The target is a DUF4325 domain-containing protein from Nitrosocosmicus, and the sequence used may be just one domain of it.

Target sequence: MIGMSVVYVEYMKDVFSSTLTMGPDTREELDKTLINVPYTEIILDFSGIKSMSFEFAKEYCSIKNKSNKTVNEVNLPLELMPIMDKASECNSL

The starting design was an 87-residue minibinder: MSLLEKYKELQKESQEIIKILRDSRHFIEEPNPPPPPPPHPPGHSPPEIEAILKRFRELIRILMKINRRLRLIYKKLRKLKKKKKKQ

The two are predicted to dock like this:
Amino acid sequence: MIGMSVVYVEYMKDVFSSTLTMGPDTREELDKTLINVPYTEIILDFSGIKSMSFEFAKEYCSIKNKSNKTVNEVNLPLELMPIMDKASECNSL
Amino acid sequence: MSLLEKYKELQKESQEIIKILRDSRHFIEEPNPPPPPPPHPPGHSPPEIEAILKRFRELIRILMKINRRLRLIYKKLRKLKKKKKKQ
């Protein structure tokens, strides 16, 4: 049997925009990206993201925690790391 | 080299790897309605496909190593920033 590991690799800027905020389709797009892709491992590149609202980060972390997939964030701009850390802490018990 | 310069160097390497992975995904993950392949007897992946998959996995391993280093550098930079504000 072939032990292949195929990973979904995507730019967050391409999925959303350079500004990550909550909008009417945001939850649906996060579900598509984090839950509904036919892969077990996901790599999301945050290059080019200029800002991320705390509300977006919380929803992102919430949906990521519901997913059975391994999700890795890469290239997160330094300015966004505290926001992601805070959102991650708020969603974990 | 300063921590910030080190961070930027590693981030550039990480971005180059991501570009390669994105450019390569058409060989691995492109779902299309291909014509059915002719029925073939015993199919192992051709050696060139196995080499591509091995390189793909190798690049992912390197990417994760780099991004763990980026996280560690961020934590060091955060600590230095807190010290500077205290002074």

The site ran from the target's N-terminal loop, across strands bearing V9, Y11, I43, D45 and V74, to the loop holding N75 and a helical patch of L78, M81, P82 and D85. The binder laid two helices against it. All edits below were made in the binder. Every structure and binding effect was predicted by computer, and none was measured.

## Mutant 1: Q11R+S14T+K19R+R78A

On helix 1, Q11 packed against target N75, S14 hydrogen-bonded to it, and K19 grazed target Y11. On helix 2, R78 formed a salt bridge with target D85. By the model's reckoning, the variant was a far weaker binder than the running best, which was still the starting design. It had no reliable pose. Crowding around target N75 is plausible, but no single edit could be blamed.

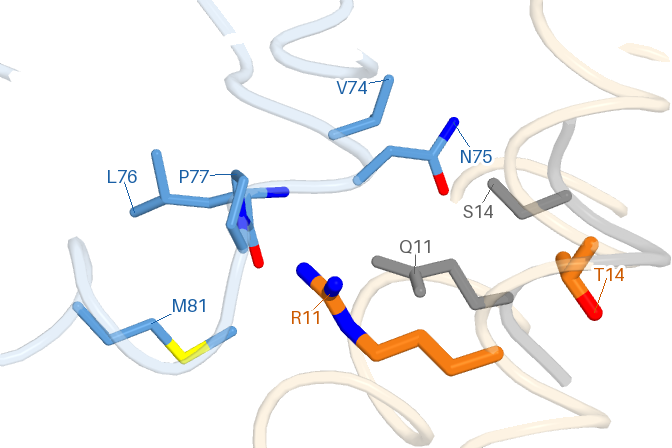
Q11R+S14T overlaid on the earlier pose near target N75 and L76, with old side chains gray, new ones orange and target residues blue. Throughout, dashed lines are the polar contacts of just the one model drawn; some don't hold up in repeat predictions, and the text doesn't count them.

## Mutant 2: Y74F

Y74, on helix 2, rested on target L78, M81 and P82. Y74F was predicted to leave the binder less able to bind. Phenylalanine kept that packing and also touched target D85, while binder N67 moved its hydrogen bond from the backbone of target N75 to that of E73. The tyrosine hydroxyl may suit the polar edge of this patch, though it had no hydrogen bond to the target to explain the loss.

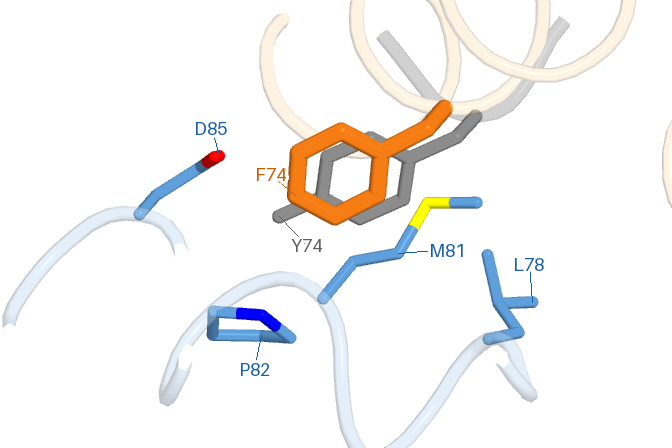
Y74F beside target L78, M81, P82 and D85.

## Mutant 3: K19E

K19, on helix 1, only brushed target Y11. Carrying K19E, the modelled complex appeared less stable than the running best. Glutamate made no lasting contact, and binder R22 stopped packing on target E10, although binder I49 reached target M4. A negative charge may be unwelcome near the target's acidic E10 and D14.

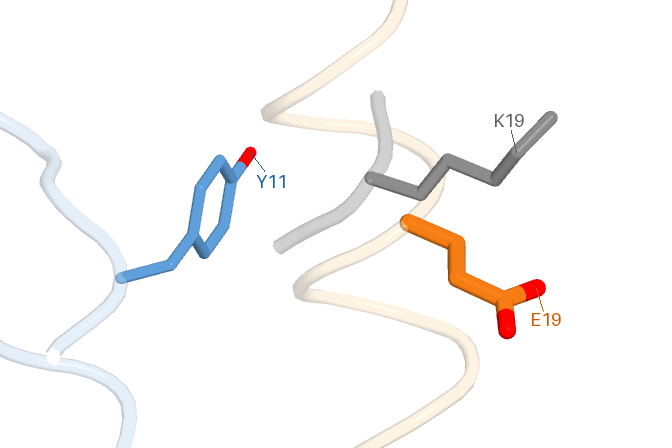
K19E with target Y11.

## Mutant 4: K19L+L21V

These helix 1 residues sat at the margin, K19 just reaching target Y11 and L21 just reaching target V9. Against the running best, the variant roughly tied on predicted affinity and was not kept. V21 packed on target V9 and L19 had no steady partner, while binder Q15, I18 and R22 each gave up some contact. The tie suggests that position 19 did not need a positive charge.

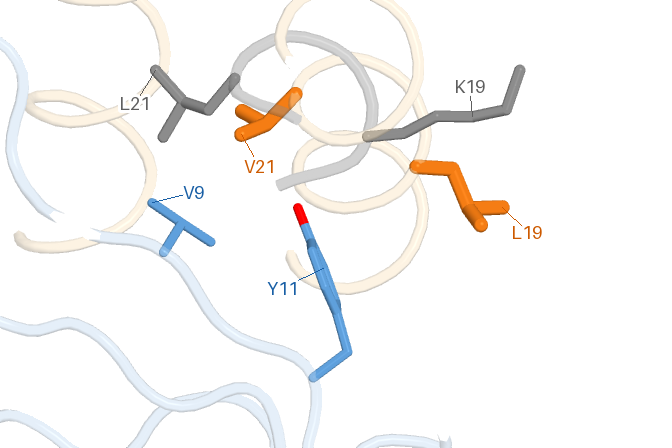
K19L+L21V with target V9 and Y11.

## Mutant 5: L77K

L77, on helix 2, packed against target L78. The model reckoned the L77K variant a much weaker binder than the running best, and could not place it with confidence. Leucine against leucine keeps both side chains out of water, and a charged lysine probably spoiled that seal.

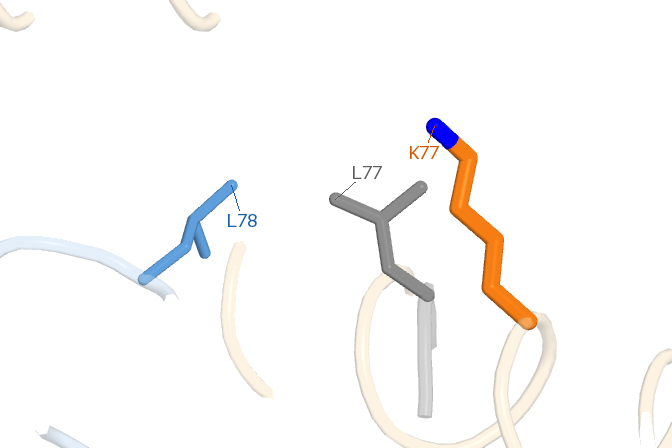
L77K overlaid on the earlier pose beside target L78.

## Mutant 6: L53A+Y74H

On helix 2, L53 touched target M4, and Y74 covered target L78, M81 and P82. The pair was expected to leave the binder far less able to bind. A53 lost touch with the target, H74 held L78 and M81 but not P82, and binder Y7 lost its hydrogen bond to the backbone of target L76. Both edits removed hydrophobic surface, so either or both may have been responsible.

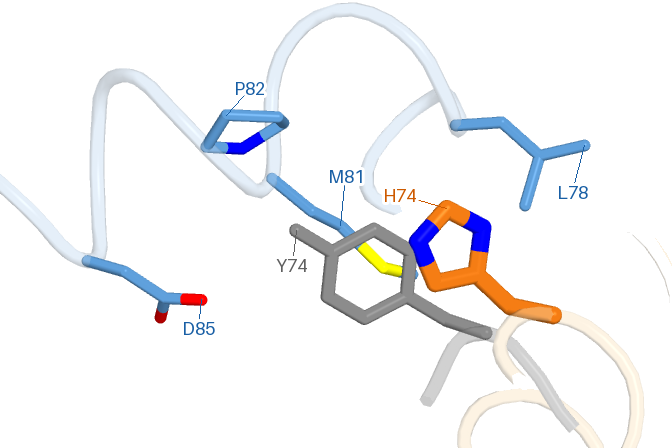
Y74H beside target L78, M81, P82 and D85.

## Mutant 7: E29K

E29, on helix 1, packed on target Y39 and hydrogen-bonded to it. With E29K, the computed complex appeared about as stable as the running best, which stayed in place. Lysine merely skimmed target V6 and Y39, and binder I28 left target V6. The hydrogen bond seemingly added little, perhaps because water could replace it.

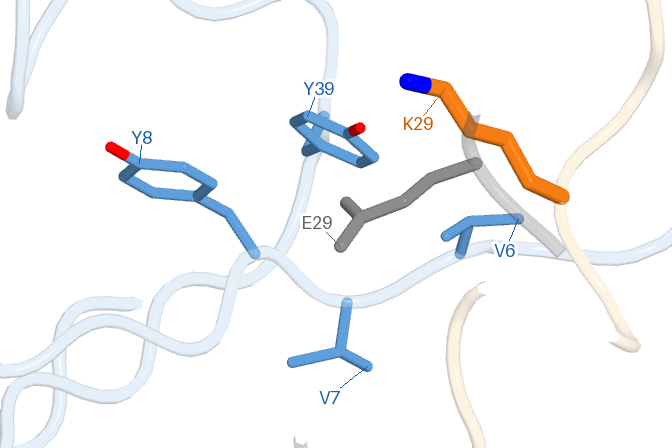
E29K near target V6 and Y39.

## Mutant 8: Q11S+K19W+R25M+E29L

Along helix 1, Q11 met target N75, K19 brushed target Y11, and E29 bonded to target Y39. R25 made a salt bridge with target E10 and a hydrogen bond to the backbone of target V9. The variant lost heavily to the running best on predicted affinity. No dependable pose emerged. Much of the helix's polar bonding capacity went at once, and the individual effects could not be separated.

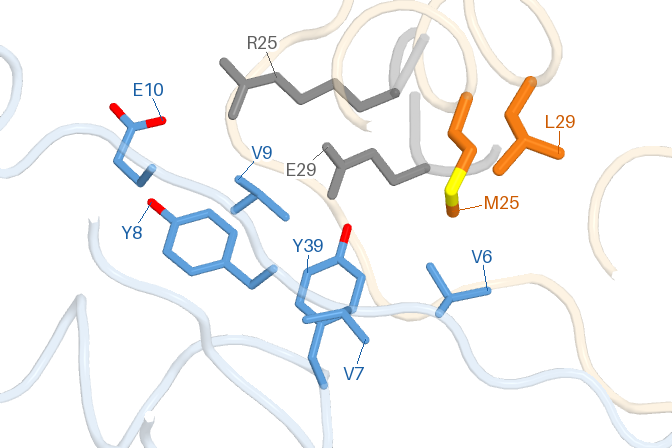
R25M+E29L overlaid on the earlier pose near target V9, E10 and Y39.

## Mutant 9: R78M

R78, on helix 2, paired with target D85. By the model's reckoning, the R78M variant was about as good a binder as the running best, and it was not adopted. Methionine found no steady contact. The salt bridge therefore looked dispensable, possibly because binder R71 also paired with target D85.

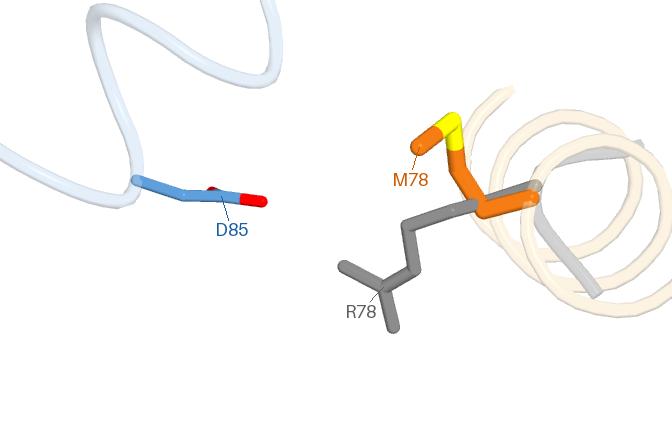
R78M with target D85.

## Mutant 10: Q11V+E29K

On helix 1, Q11 lay against target N75 and E29 bonded to target Y39. These edits were predicted to leave the binder much less able to bind, and its placement became uncertain. Since E29K alone had been neutral, suspicion fell on Q11V. Valine is short, branched and nonpolar, probably a poor substitute for glutamine against a polar loop.

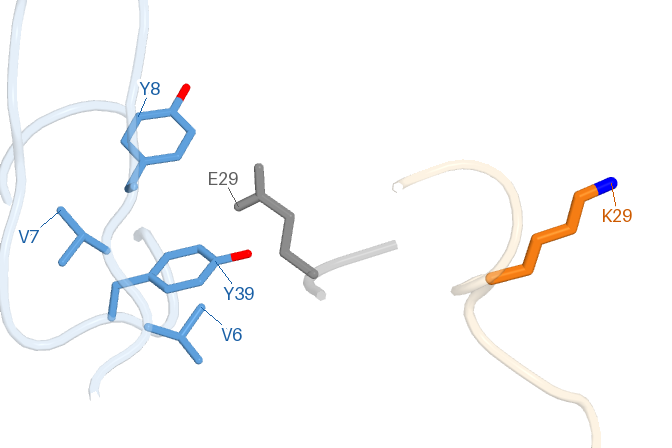
E29K overlaid on the earlier pose near target V6 and Y39.

## Mutant 11: N67Q

N67, on helix 2, packed on target V74 and hydrogen-bonded to the backbone of target N75. Carrying N67Q, the modelled complex appeared more stable, and this design became the running best. Glutamine kept both interactions, while binder M64 left target I43 and binder R78 lost its salt bridge to target D85. The extra methylene may have let the amide reach the backbone more comfortably, but the contacts alone did not explain the gain.

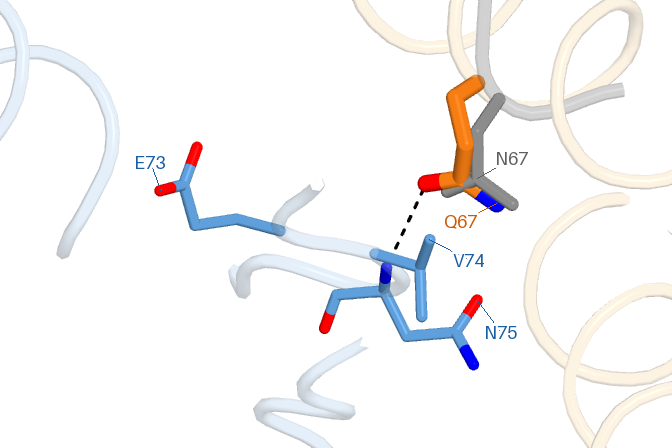
N67Q beside target E73, V74 and N75.

## Mutant 12: P37V+L63R

P37 lay in the binder's loop without a steady contact, and L63, on helix 2, sat on target I43 and V74. Against the running best, the variant lost badly on predicted affinity and had no trustworthy pose. L63R was the likelier cause, since it would push a large charged group onto hydrophobic strand residues, but it was not tested alone.

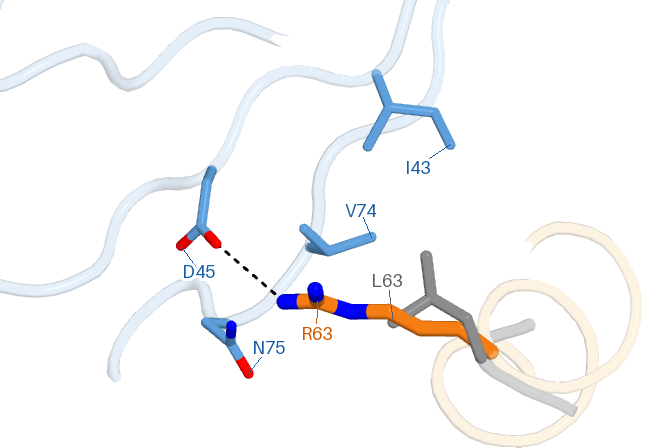
L63R among target I43, D45, V74 and N75.

## Mutant 13: Q11D+P31L+M64A+Y74M

In the running best, Q11 hydrogen-bonded to the backbone of target N75, and loop residue P31 had no regular partner. M64 packed on target N72, and Y74 on target L78, M81 and P82. The model judged the variant a far weaker binder.

D11 and L31 made no steady contact, A64 scarcely reached target N72, and M74 missed target P82. The pose shifted: binder Q15 and R22 found new polar contacts, but binder Y7 came away from target L76, L78 and M81. Shortening several contacting side chains together may have unseated the binder.

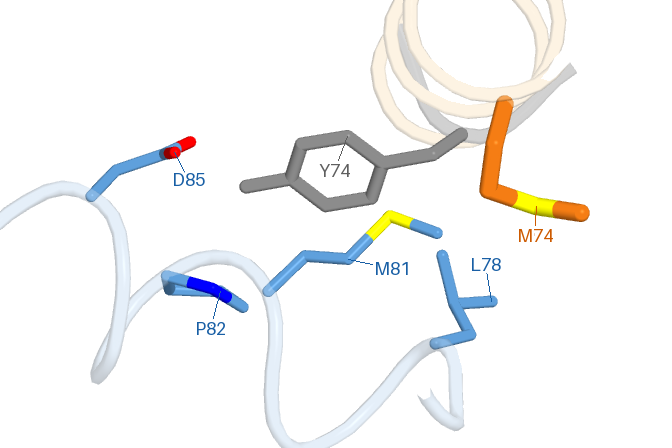
Y74M beside target L78, M81, P82 and D85.

## Mutant 14: S14L+R22K+R25M+E29D

On helix 1, S14 bonded to target N75, and R22 packed on target V9, E10 and Y11 while forming salt bridges with target E10 and D14. R25 bonded to the backbone of target V9, and E29 now only skimmed target V6 and Y39. The variant was expected to be far less able to bind than the running best. Its pose was unresolved. Leucine cannot make serine's hydrogen bond, and lysine spans neighbouring acids less readily than arginine, but neither edit was isolated.

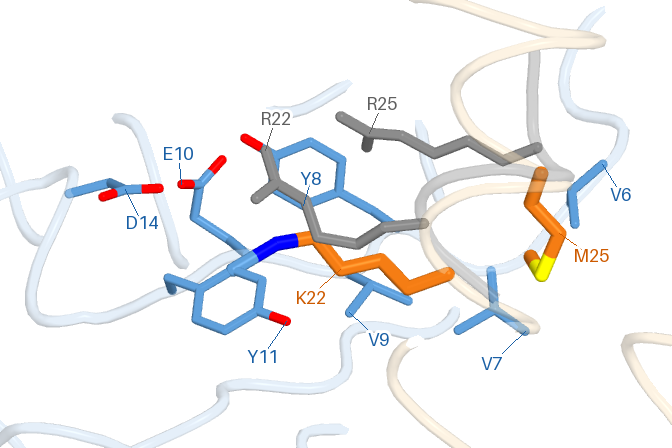
R22K+R25M near target V9, E10, Y11 and D14.

## Mutant 15: Y7F+I18T

On helix 1, Y7 packed on target L78 and M81 and hydrogen-bonded to the backbone of target L76. I18 touched target V9, Y11, D45 and V74. With Y7F+I18T, the computed complex appeared more stable than the running best, and both edits were carried forward.

F7 kept the packing without the hydrogen bond. T18 retained contact with target Y11 and D45 and hydrogen-bonded to target D45 and N75, while binder Q15 gained packing on target N75. A hydroxyl probably suited these polar neighbours better than isoleucine had, though the credit belongs to the pair of edits.

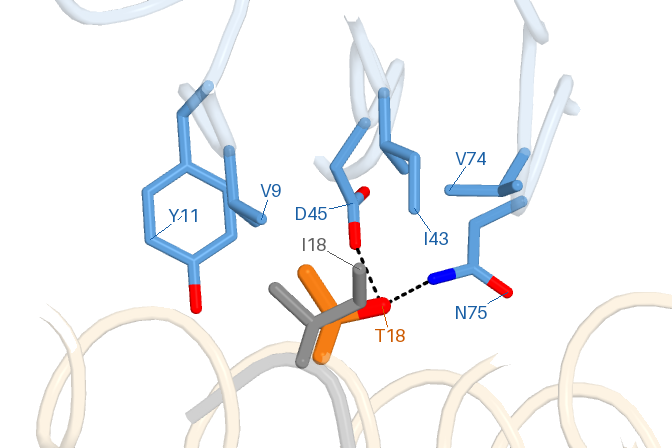
I18T among target Y11, D45, V74 and N75.

## Mutant 16: Q11S

Q11, on helix 1, now packed on target N75 and hydrogen-bonded to the backbone of target L76. Against the running best, Q11S lost by a wide margin on predicted affinity, with no convincing pose. Serine was probably too short to reach the loop. This single edit also offered a possible explanation for the earlier losses involving arginine, serine, valine or aspartate here: the position seemed to need glutamine's combination of length and neutral amide.

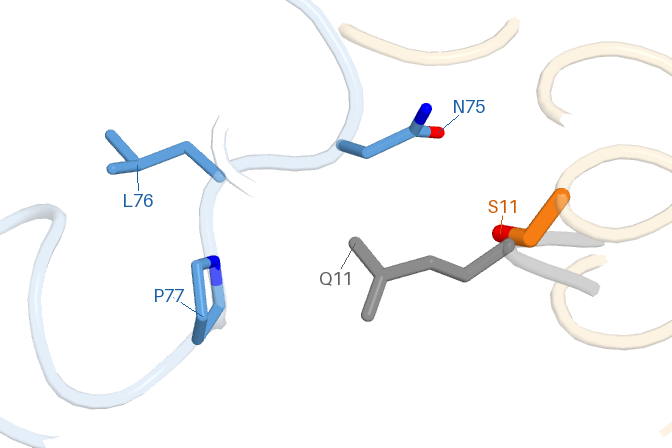
Q11S beside target N75, L76 and P77.

## Mutant 17: R78K

By this stage R78, on helix 2, hardly reached target D85. By the model's reckoning, the R78K variant was a far weaker binder than the running best, and it could not be placed reliably. The contacts did not explain this. Lysine kept the charge, and methionine had been tolerated here in the starting design.

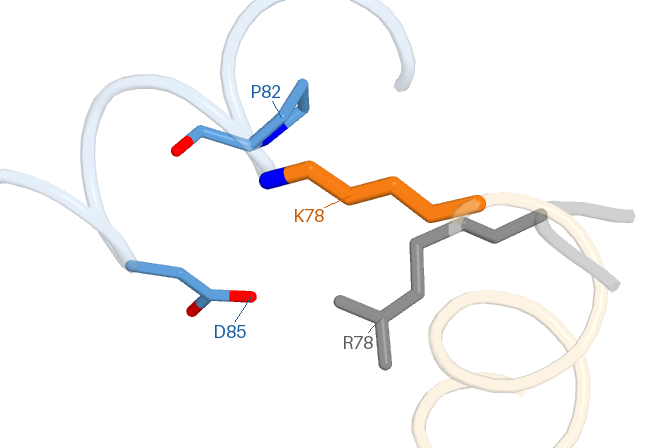
R78K overlaid on the earlier pose near target P82 and D85.

## Mutant 18: Q15I+R25M+E30K+F56Q

On helix 1, Q15 hydrogen-bonded to target S47 and packed on target S47 and N75, while R25 bonded to target E10 and the backbone of target V9. Loop residue E30 had no steady contact, and F56, on helix 2, packed on target V7. The edits were predicted to leave the binder better able to bind, giving a new running best.

I15 kept its predecessor's packing, M25 lay on target S5, Y8 and V9, and K30 stayed clear. Q56 packed on target S5 and V6 and hydrogen-bonded to S5 and the backbone of V6. Binder L53 gained target V6 and binder R22 regained target V9, but binder T18 lost its hydrogen bond to target D45, and packing by binder L21 and R22 was lost elsewhere. A better grip on the target's N-terminal segment may explain the gain, though no edit was isolated. R25M had also appeared in two much weaker predicted binders, so it was unlikely to have caused those losses by itself.

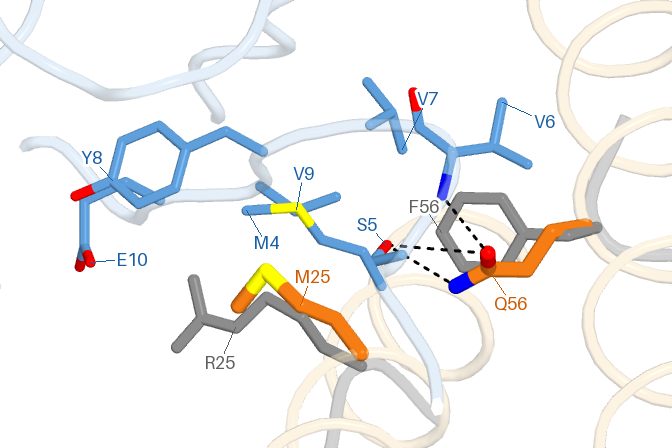
R25M+F56Q along target S5, V6, V7, Y8 and V9.

## Mutant 19: P33A+K54I

Neither P33, in the loop, nor K54, on helix 2, had a steady target contact. Carrying P33A+K54I, the modelled complex appeared about as stable as the running best, and the edits were not kept. The new residues also stayed off the target, which probably explains the tie.

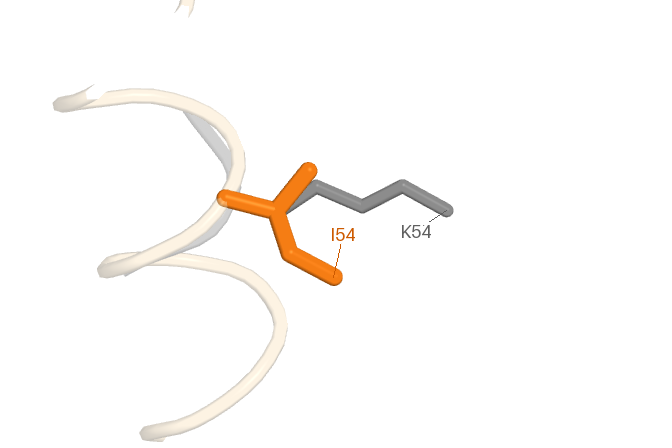
K54I, with no target residue near enough to draw.

## What the predictions favor

The best design was mutant 18, carrying Y7F+Q15I+I18T+R25M+E30K+F56Q+N67Q. It had a confidently modelled interface and was predicted to bind far better than the starting design.

Final sequence: MSLLEKFKELQKESIEITKILRDSMHFIEKPNPPPPPPPHPPGHSPPEIEAILKRQRELIRILMKIQRRLRLIYKKLRKLKKKKKKQ

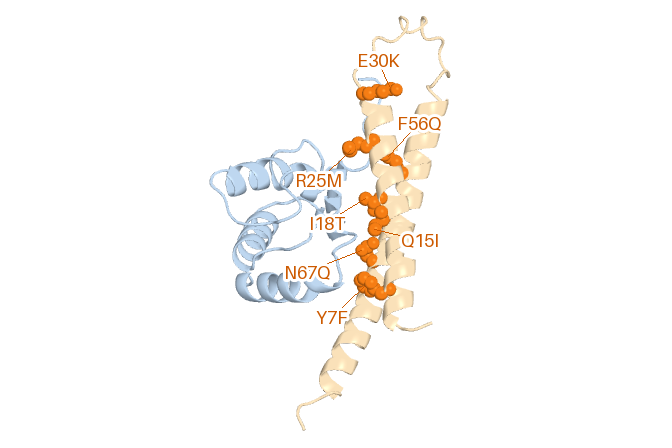
The whole final complex, with the target pale blue, the binder pale orange and side chains that differ from the start as orange spheres.

The predictions favor neutral polar side chains of the right length around target V74, N75 and L76. Binder Q11 had the strongest support, Q67 outdid asparagine, and S14 and T18 hydrogen-bonded to target N75. Target L78, M81 and P82 were best served by hydrophobic cover from binder F7, Y74 and L77, with tyrosine preferred to phenylalanine at 74.

On evidence from combined edits only, the predictions also favor leucine at binder position 63 over target I43 and V74, arginine at 22 facing target E10 and D14, and methionine at 25 with glutamine at 56 along the target's N-terminal segment.

They argue against replacing binder Q11, putting a charge at 77 or probably 63, placing an acid at 19, and using lysine at 78, although that last penalty went unexplained. Binder positions 29, 33 and 54 tolerated some change without any predicted gain.